# Shaping a minibinder against a DjlA domain protein

The target was the co-chaperone DjlA N-terminal domain-containing protein from a Deltaproteobacteria bacterium.

Target sequence: MNPTKGGDRGEAERVIALMVLAAWADGRVEGSEAFAIQRLVSANPLLAHLRPISAIADETRERLREKGMDACLAEACAALPDRTYRELAFQCCAKVMGADRVFPVEEESVLRKLQGLLGLESGDAERLLVLATR

Starting binder sequence: MSEDEAEDRFAALADAVVDREENAGEEEEEDDEEFRELRRELRRLFERLYSAQNPGESVEEAFDAFIDFLFQLAKLRSA

The predicted pose of the binder on its target:
């Protein structure tokens, strides 16, 4: 019934899908982003999952092709009822998008969109961004 | 080499491996040795960085999973 391995596997997979979408949001994918995602997933028990993250990425790519970035972000965020997972998603996406040390205007816009979709107030979003950029 | 330098080099090698895989066409299939060298160096740095954070885990399985993930993540770049 309740997950016993550090969290809800369904929500974990949705956070992983959001990190994948964040990596694709600026139109470039760097090895640093791929490594950042793997490190985040392996280090956090809340991100335990049943499938390889490559399979999650493949499925996310198919959905992105079918419905576009905005719909994919909204769908994944709407399926994160747990506040802990919503905050984790925002922090992880911010870490992934900042992995190359640059935040173009497009990436800032995606994070602002995620904040709204995840229902995070400005104070919480600022706190999570500070933690992500350390 | 510092850990920061290893991470920077790892990222650059990962990008190079992705670029070679995406450009794997007729003209680049004949240069398998250079691609194998990039992958060997990438694995070497992965083992260094991953083992420091995850002692006792199978590095070979983790590297194979990372490569699969890297290529899946990179497929959108070619679109």
């Amino acid at each position: 019934m309740n997950p016993t391995k550090g969290g809800d596997r369904g929500e974990a997979e949705r956070v992983i899908a959001l990190m994948v979408l964040a990596a694709w949001a600026d139109g470039r994918v760097e090895g640093s982003e791929a490594f950042a995602i793997q490190r985040l997933v392996s280090a956090n028990p809340l991100l335990a999952h049943l499938r390889p993250i490559s399979a999650i990425a493949d499925e996310t790519r198919e959905r992105l092709r079918e419905k576009g970035m905005d719909a994919c972000l909204a769908e994944a965020c709407a399926a994160l009822p747990d506040r802990t997972y919503r905050e984790l998603a925002f922090q992880c996406c911010a870490k992934v998008m900042g992995a190359d040390r640059v935040f173009p205007v497009e990436e800032e816009s995606v994070l602002r969109k995620l904040q709204g979709l995840l229902g995070l107030e400005s104070g919480d979003a600022e706190r999570l961004l500070v933690l992500a950029t350390r | 080499m510092s850990e920061d330098e290893a991470e920077d080099r790892f990222a650059a090698l990962a990008d190079a491996v992705v670029d070679r895989e995406e450009n794997a066409g007729e003209e680049e299939e004949e240069d398998d040795e250079e691609f194998r060298e990039l992958r060997r160096e990438l694995r070497r740095l992965f083992e260094r960085l991953y083992s420091a954070q995850n002692p006792g885990e199978s590095v070979e399985e983790a590297f194979d999973a990372f490569i699969d993930f890297l290529f899946q993540l990179a497929k959108l770049r070619s679109a």

All structures and outcomes described here were predicted by computation, and none was measured in an experiment.

## Helix 4 and its supporting helices

The first variant carried L70F/Q72E, and its predicted binding was about equal to that of the start. Binder L70 had only grazed target G31 and A34, whereas the larger F70 rested against both and against E30. Binder E72 replaced a hydrogen bond to target R61 with a salt bridge, but brought its negative charge near target D58. These effects may have cancelled, and the start remained the running best.

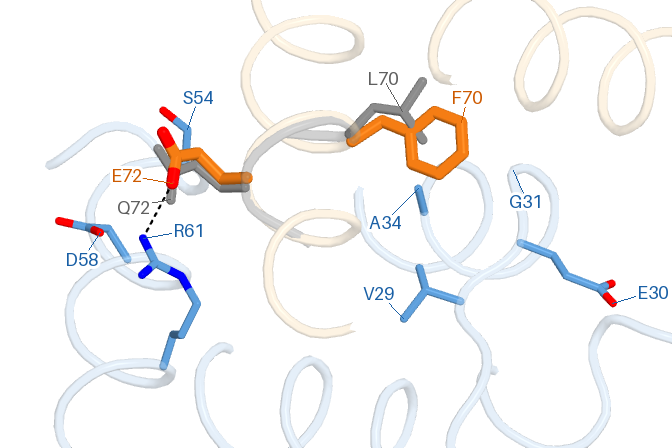
L70F/Q72E near target E30, G31, A34, D58 and R61, with old side chains gray, new ones orange and target residues blue. These views use one predicted model apiece and draw its polar contacts as dashes; the text follows the consensus of the predictions, so the two can differ.

With F10K/A11K/L70M, predicted affinity fell sharply. In helix 1, binder F10 had lain against target F35 and binder A11 against target S32, but the variant could not be placed reliably. Long, charged lysines plausibly suited these close contacts poorly, although their effect could not be separated from that of L70M.

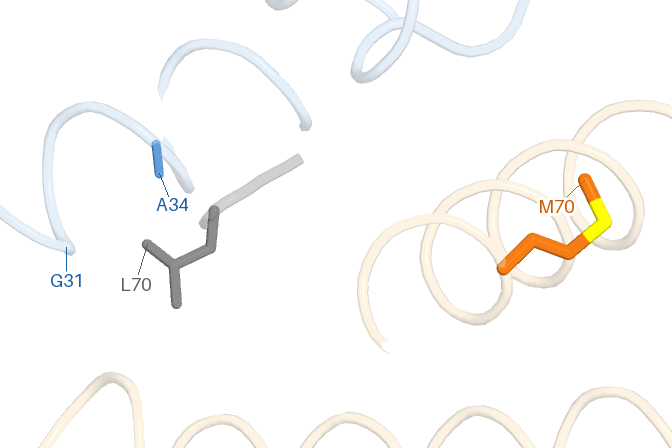
L70M beside target G31 and A34, overlaid on the earlier design's pose.

The verdict on R77L/S78N was essentially unchanged predicted binding. In the binder's tail, L77 made a nonpolar contact with target V29, which the arginine had only brushed, while position 78 had no stable contact before or after. Neither mutation was kept.

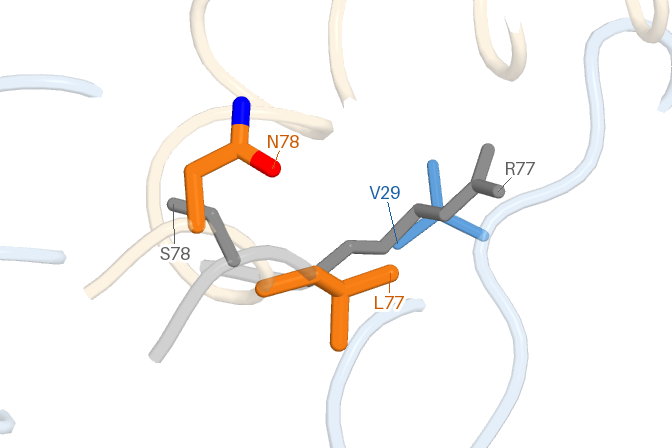
R77L/S78N shown with target V29.

Predicted binding after E22L/L70F/Q72E was better than that of the running best. Binder F70 covered target V29, E30, G31 and A34, and binder L76 gained a contact with target R61. Binder E72 touched target S54 and sat near D58, this time without a salt bridge. Only E22L distinguished this variant from the first, yet binder position 22 had no lasting target contact as either residue, so the contacts did not explain the gain. All three mutations were carried forward in the new running best.

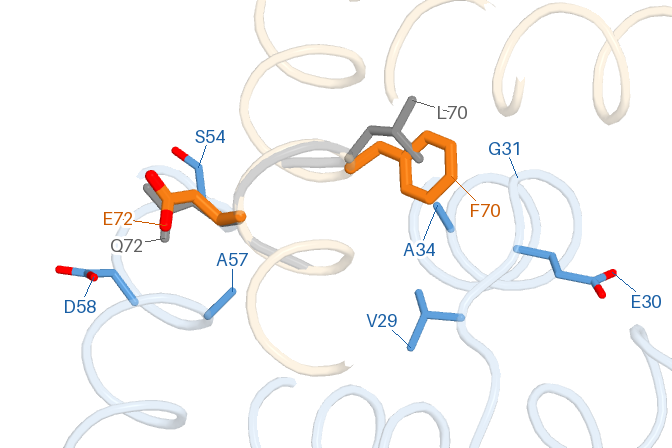
L70F/Q72E among target V29, E30, G31, A34, S54 and D58.

## The contacts around target F35 and Q38

The A14L/L49V/Y50F variant was predicted to be a far weaker binder. Binder L49 had leaned on target F35, while binder A14 lay lightly against target G31 and binder Y50 against target Q38 and S42. No dependable pose emerged afterwards. Crowding at position 14, shorter reach at 49 or the missing hydroxyl at 50 could each have contributed.

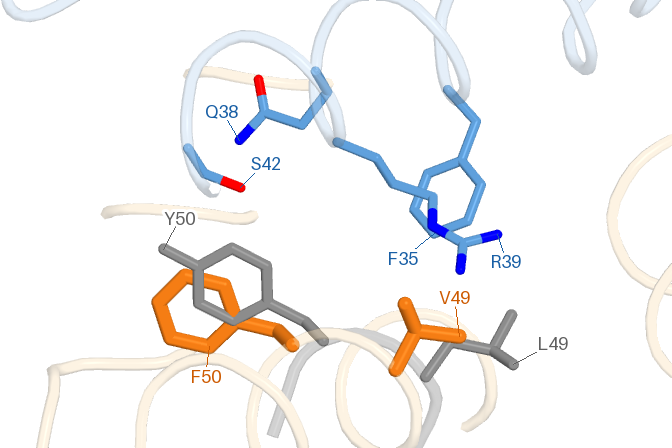
L49V/Y50F near target F35, Q38, R39 and S42, overlaid on the earlier design's pose.

For A11L/F66Y/F69N, computed affinity dropped steeply. Binder F66 had contacted target A34, F35 and Q38, and binder F69 had occupied a largely nonpolar patch formed by target V20, A34, I37, I53, S54 and A57. The variant had no trustworthy pose. A small polar asparagine probably matched that patch badly, but the added hydroxyl at 66 and the extra bulk beside target S32 were also suspects.

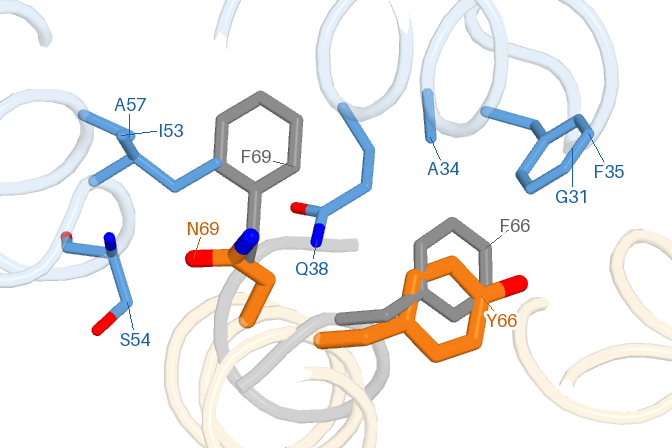
F66Y/F69N near target A34, F35, Q38, I53 and A57, overlaid on the earlier design's pose.

The prediction for F66L/R77V was reduced binding. Binder L66 still reached target A34, F35 and Q38, though with a smaller side chain. Binder R77 had hydrogen bonded to the backbone of target V29, which a valine side chain cannot do, and V77 lay against target R61, L64 and R65 instead. Binder L76 also lost its contacts with target W24 and R61. Either the missing ring or the rearranged tail could have caused the decline.

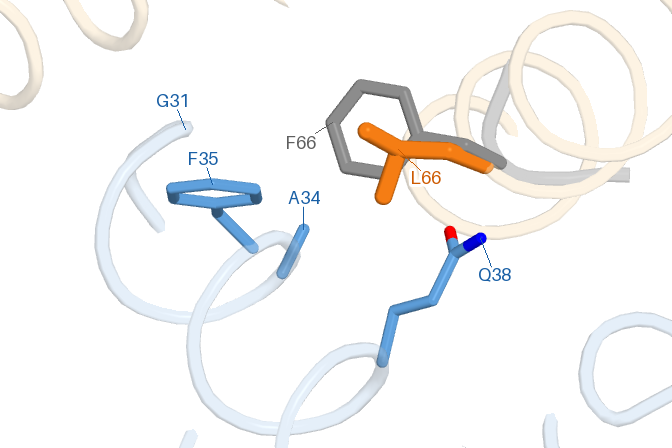
F66L beside target G31, A34, F35 and Q38.

Modelled binding after F10W/D15P/A79R was far worse than that of the running best. Binder D15 had touched target E30 and hydrogen bonded to the backbone of target G31, while binder A79 had no regular partner. The new pose was uncertain. Proline lacks the carboxylate and tends to break helices, and tryptophan may have been too large beside target F35, but neither explanation was tested alone.

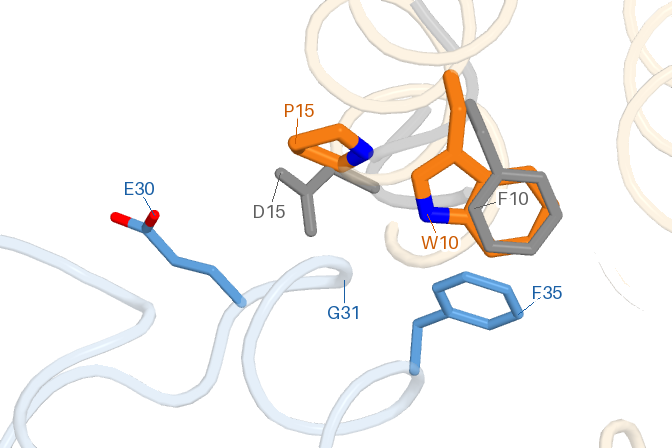
F10W/D15P near target E30, G31 and F35, overlaid on the earlier design's pose.

## The nonpolar surfaces at target I53, W24 and F35

The F69V/L76F variant came out as a weaker binder in the prediction. Binder V69 retained only target I53 from the broad patch that phenylalanine had covered. Binder F76 kept target W24 and R61 and added L64, while binder R77 left target V29 and approached the like charge of target R28. Extra bulk at 76 apparently could not offset the losses, and may itself have displaced the tail.

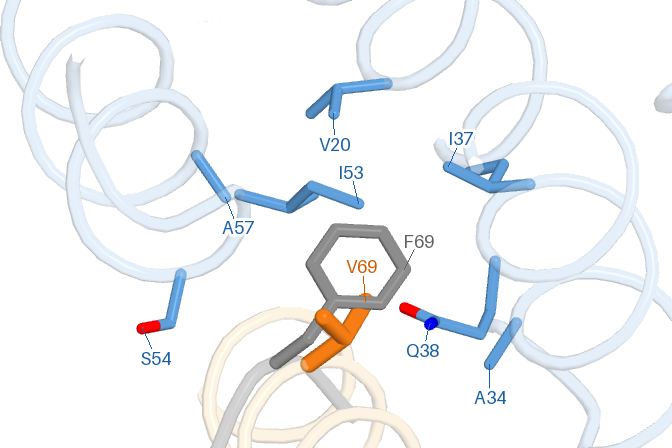
F69V among target V20, A34, I37, I53, S54 and A57.

With F10H/F46S, expected affinity worsened greatly. Both binder phenylalanines had pressed against target F35, one from helix 1 and the other from helix 3, and the variant found no convincing placement. The result suggested that this target ring needed nonpolar neighbours, which histidine and serine together did not supply.

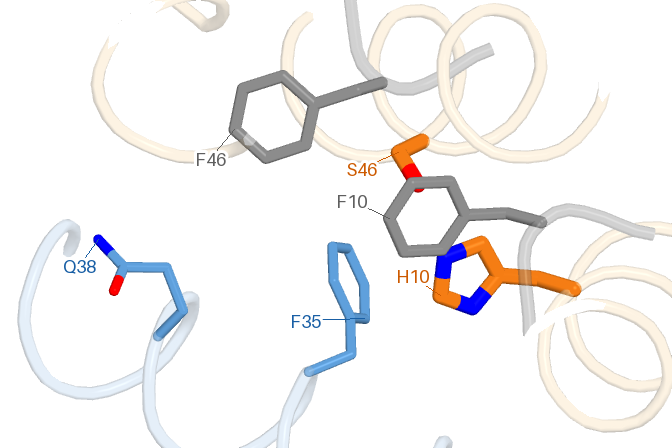
F10H/F46S beside target F35 and Q38.

The verdict on E72D/L76A was much weaker predicted binding. The shorter binder D72 only skimmed target W24, S54, D58 and R61. Binder A76 still met target W24 and R61, but offered far less nonpolar surface than leucine. Binder R77 lost its hydrogen bond to target V29 and settled against target R28. Shortening both side chains probably loosened this end of helix 4.

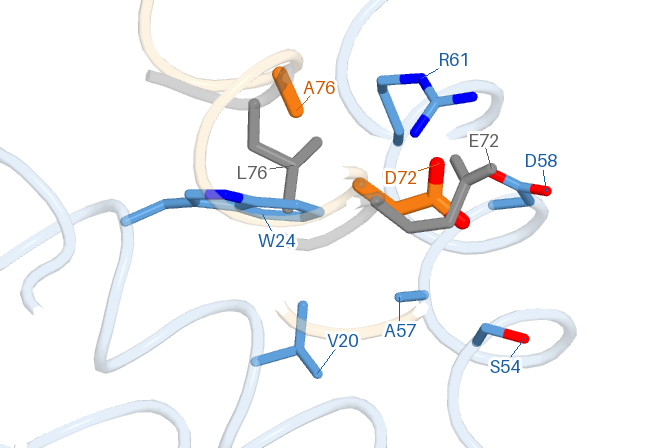
E72D/L76A near target W24, S54, D58 and R61.

After the binder mutations F35Y/F69E/L76A, computed binding fell far below that of the running best. The binder's own F35 had made no persistent target contact, whereas its F69 and L76 had covered the target's I53 patch and W24, respectively. No reliable pose was obtained. Burying a glutamate among nonpolar residues was a likely penalty, although L76A had also featured in the preceding large loss.

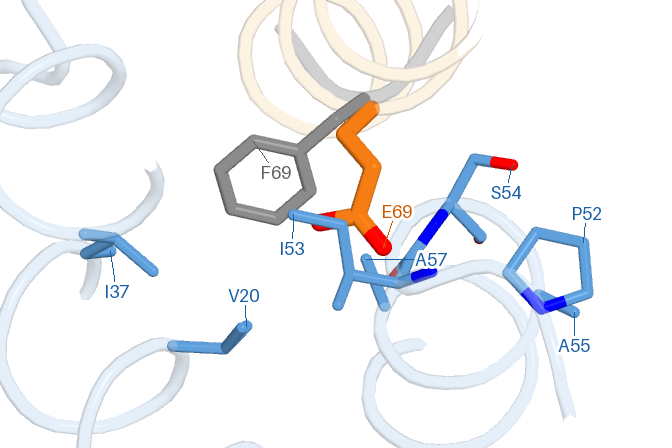
F69E near target V20, I37, I53 and A57, overlaid on the earlier design's pose.

## Along the target helix from G31 to A43

The N54M/F70P variant was modelled as a severely impaired binder. Binder M54 made fuller contact with target S42 than asparagine had. Binder P70 gave up target V29, E30 and G31 and lay against A34, F35 and Q38. The whole pose moved: binder D15 gained hydrogen bonds to target S32, but the salt bridge from binder E7 to target R39 disappeared, as did the contact of binder F46 with target F35. Proline may have distorted helix 4, though it was not tried alone.

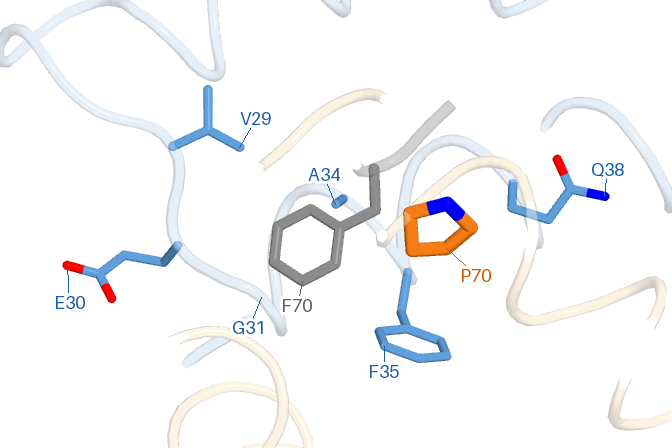
F70P near target V29, E30, G31, A34, F35 and Q38.

For F10L/L49D/L73E, predicted affinity was far lower. Binder F10 and L49 had flanked target F35, and binder L73 had nestled against target V20, V29 and A34. The variant could not be positioned with confidence. Placing carboxylates on both nonpolar surfaces probably carried a heavy desolvation cost, and losing the ring at position 10 may have added to it.

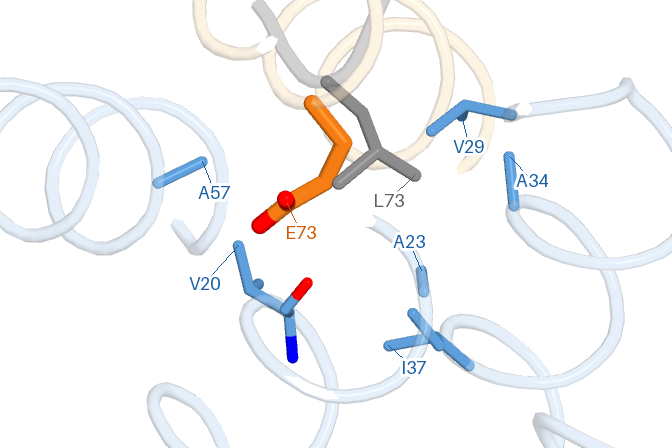
L73E near target V20, V29 and A34, overlaid on the earlier design's pose.

The prediction for N54F/S78N was greatly improved binding. Binder N54, in a loop, had scarcely reached target S42, whereas F54 spread across target R39, S42 and A43. Binder Y50 gained a hydrogen bond to target S42, and binder Q53 lost one to target R39. A flat ring can lie against an alanine and the aliphatic stem of an arginine, which offered a plausible explanation, since binder N78 still had no settled contact. N54F was never tried alone, however, and both mutations passed into the new running best.

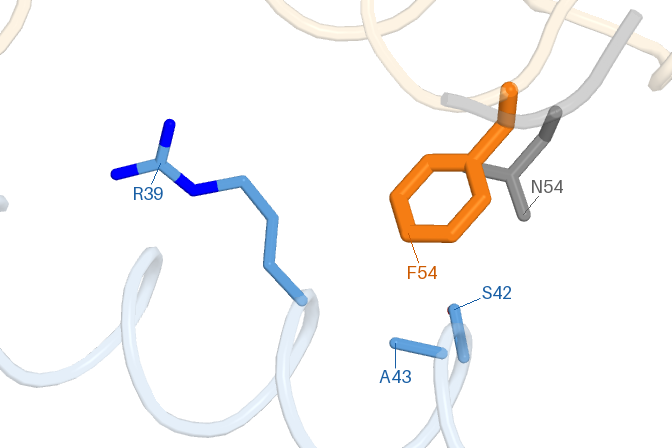
N54F beside target R39, S42 and A43.

Expected binding after F66Y/R77L was far poorer than that of the running best. Binder Y66 kept target F35 and Q38 but lost A34. Binder L77 contacted target W24 and V29, with a backbone hydrogen bond to W24 in place of arginine's bond to V29. The binder also shifted, separating its E7 from target R39 and its A11 from target S32. The new hydroxyl may have fitted poorly near target A34. R77L had been tolerated earlier, but in a design that lacked the V29 hydrogen bond, so it could not be cleared.

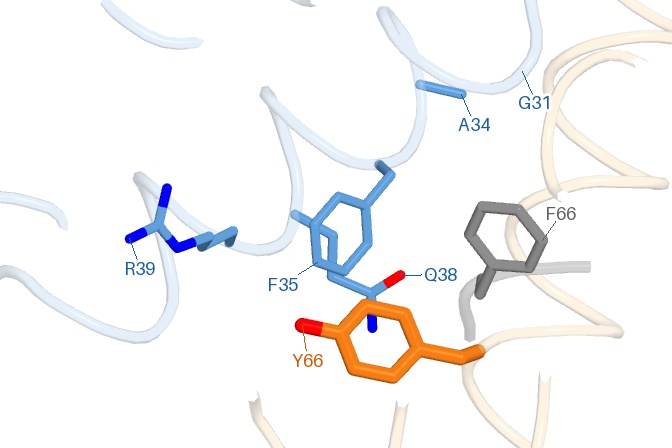
F66Y near target A34, F35, Q38 and R39.

## What the target wanted from a binder

The best design overall carried E22L/N54F/L70F/Q72E/S78N. It had a confidently modelled interface and was predicted to bind far better than the start.

Final binder sequence: MSEDEAEDRFAALADAVVDRELNAGEEEEEDDEEFRELRRELRRLFERLYSAQFPGESVEEAFDAFIDFFFELAKLRNA

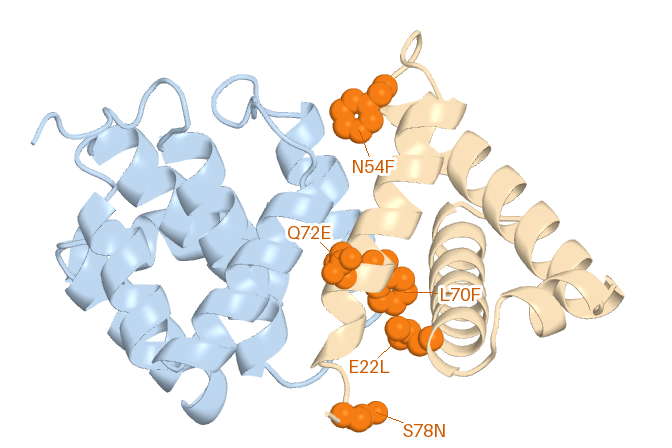
The final complex, with the target pale blue, the binder pale orange and side chains that differ from the start as orange spheres.

The predictions favored a broad nonpolar face on binder helix 4. Its F66 lay on target A34, F35 and Q38, its F69 filled the patch around target I37 and I53, and its L73 and L76 met target W24. Binder F70 extended this face over target V29 to G31, though it brought a gain only in the company of E22L and Q72E. Binder F10, F46 and L49 gave target F35 hydrophobic surroundings, and the largest improvement came with an aromatic ring at binder position 54, beside target R39, S42 and A43.

Around this core, the favored design paired binder E7 with target R39 and binder E72 with target R61. Binder D15, Y50 and R77 supplied hydrogen bonds to the target's G31 backbone, S42 and V29 backbone, respectively. The predictions disfavored variants that put polar or charged groups on the nonpolar contacts, shrank binder positions 66, 69 or 76, or introduced proline into an interface helix. Because every variant combined mutations, these preferences for individual positions remained inferences.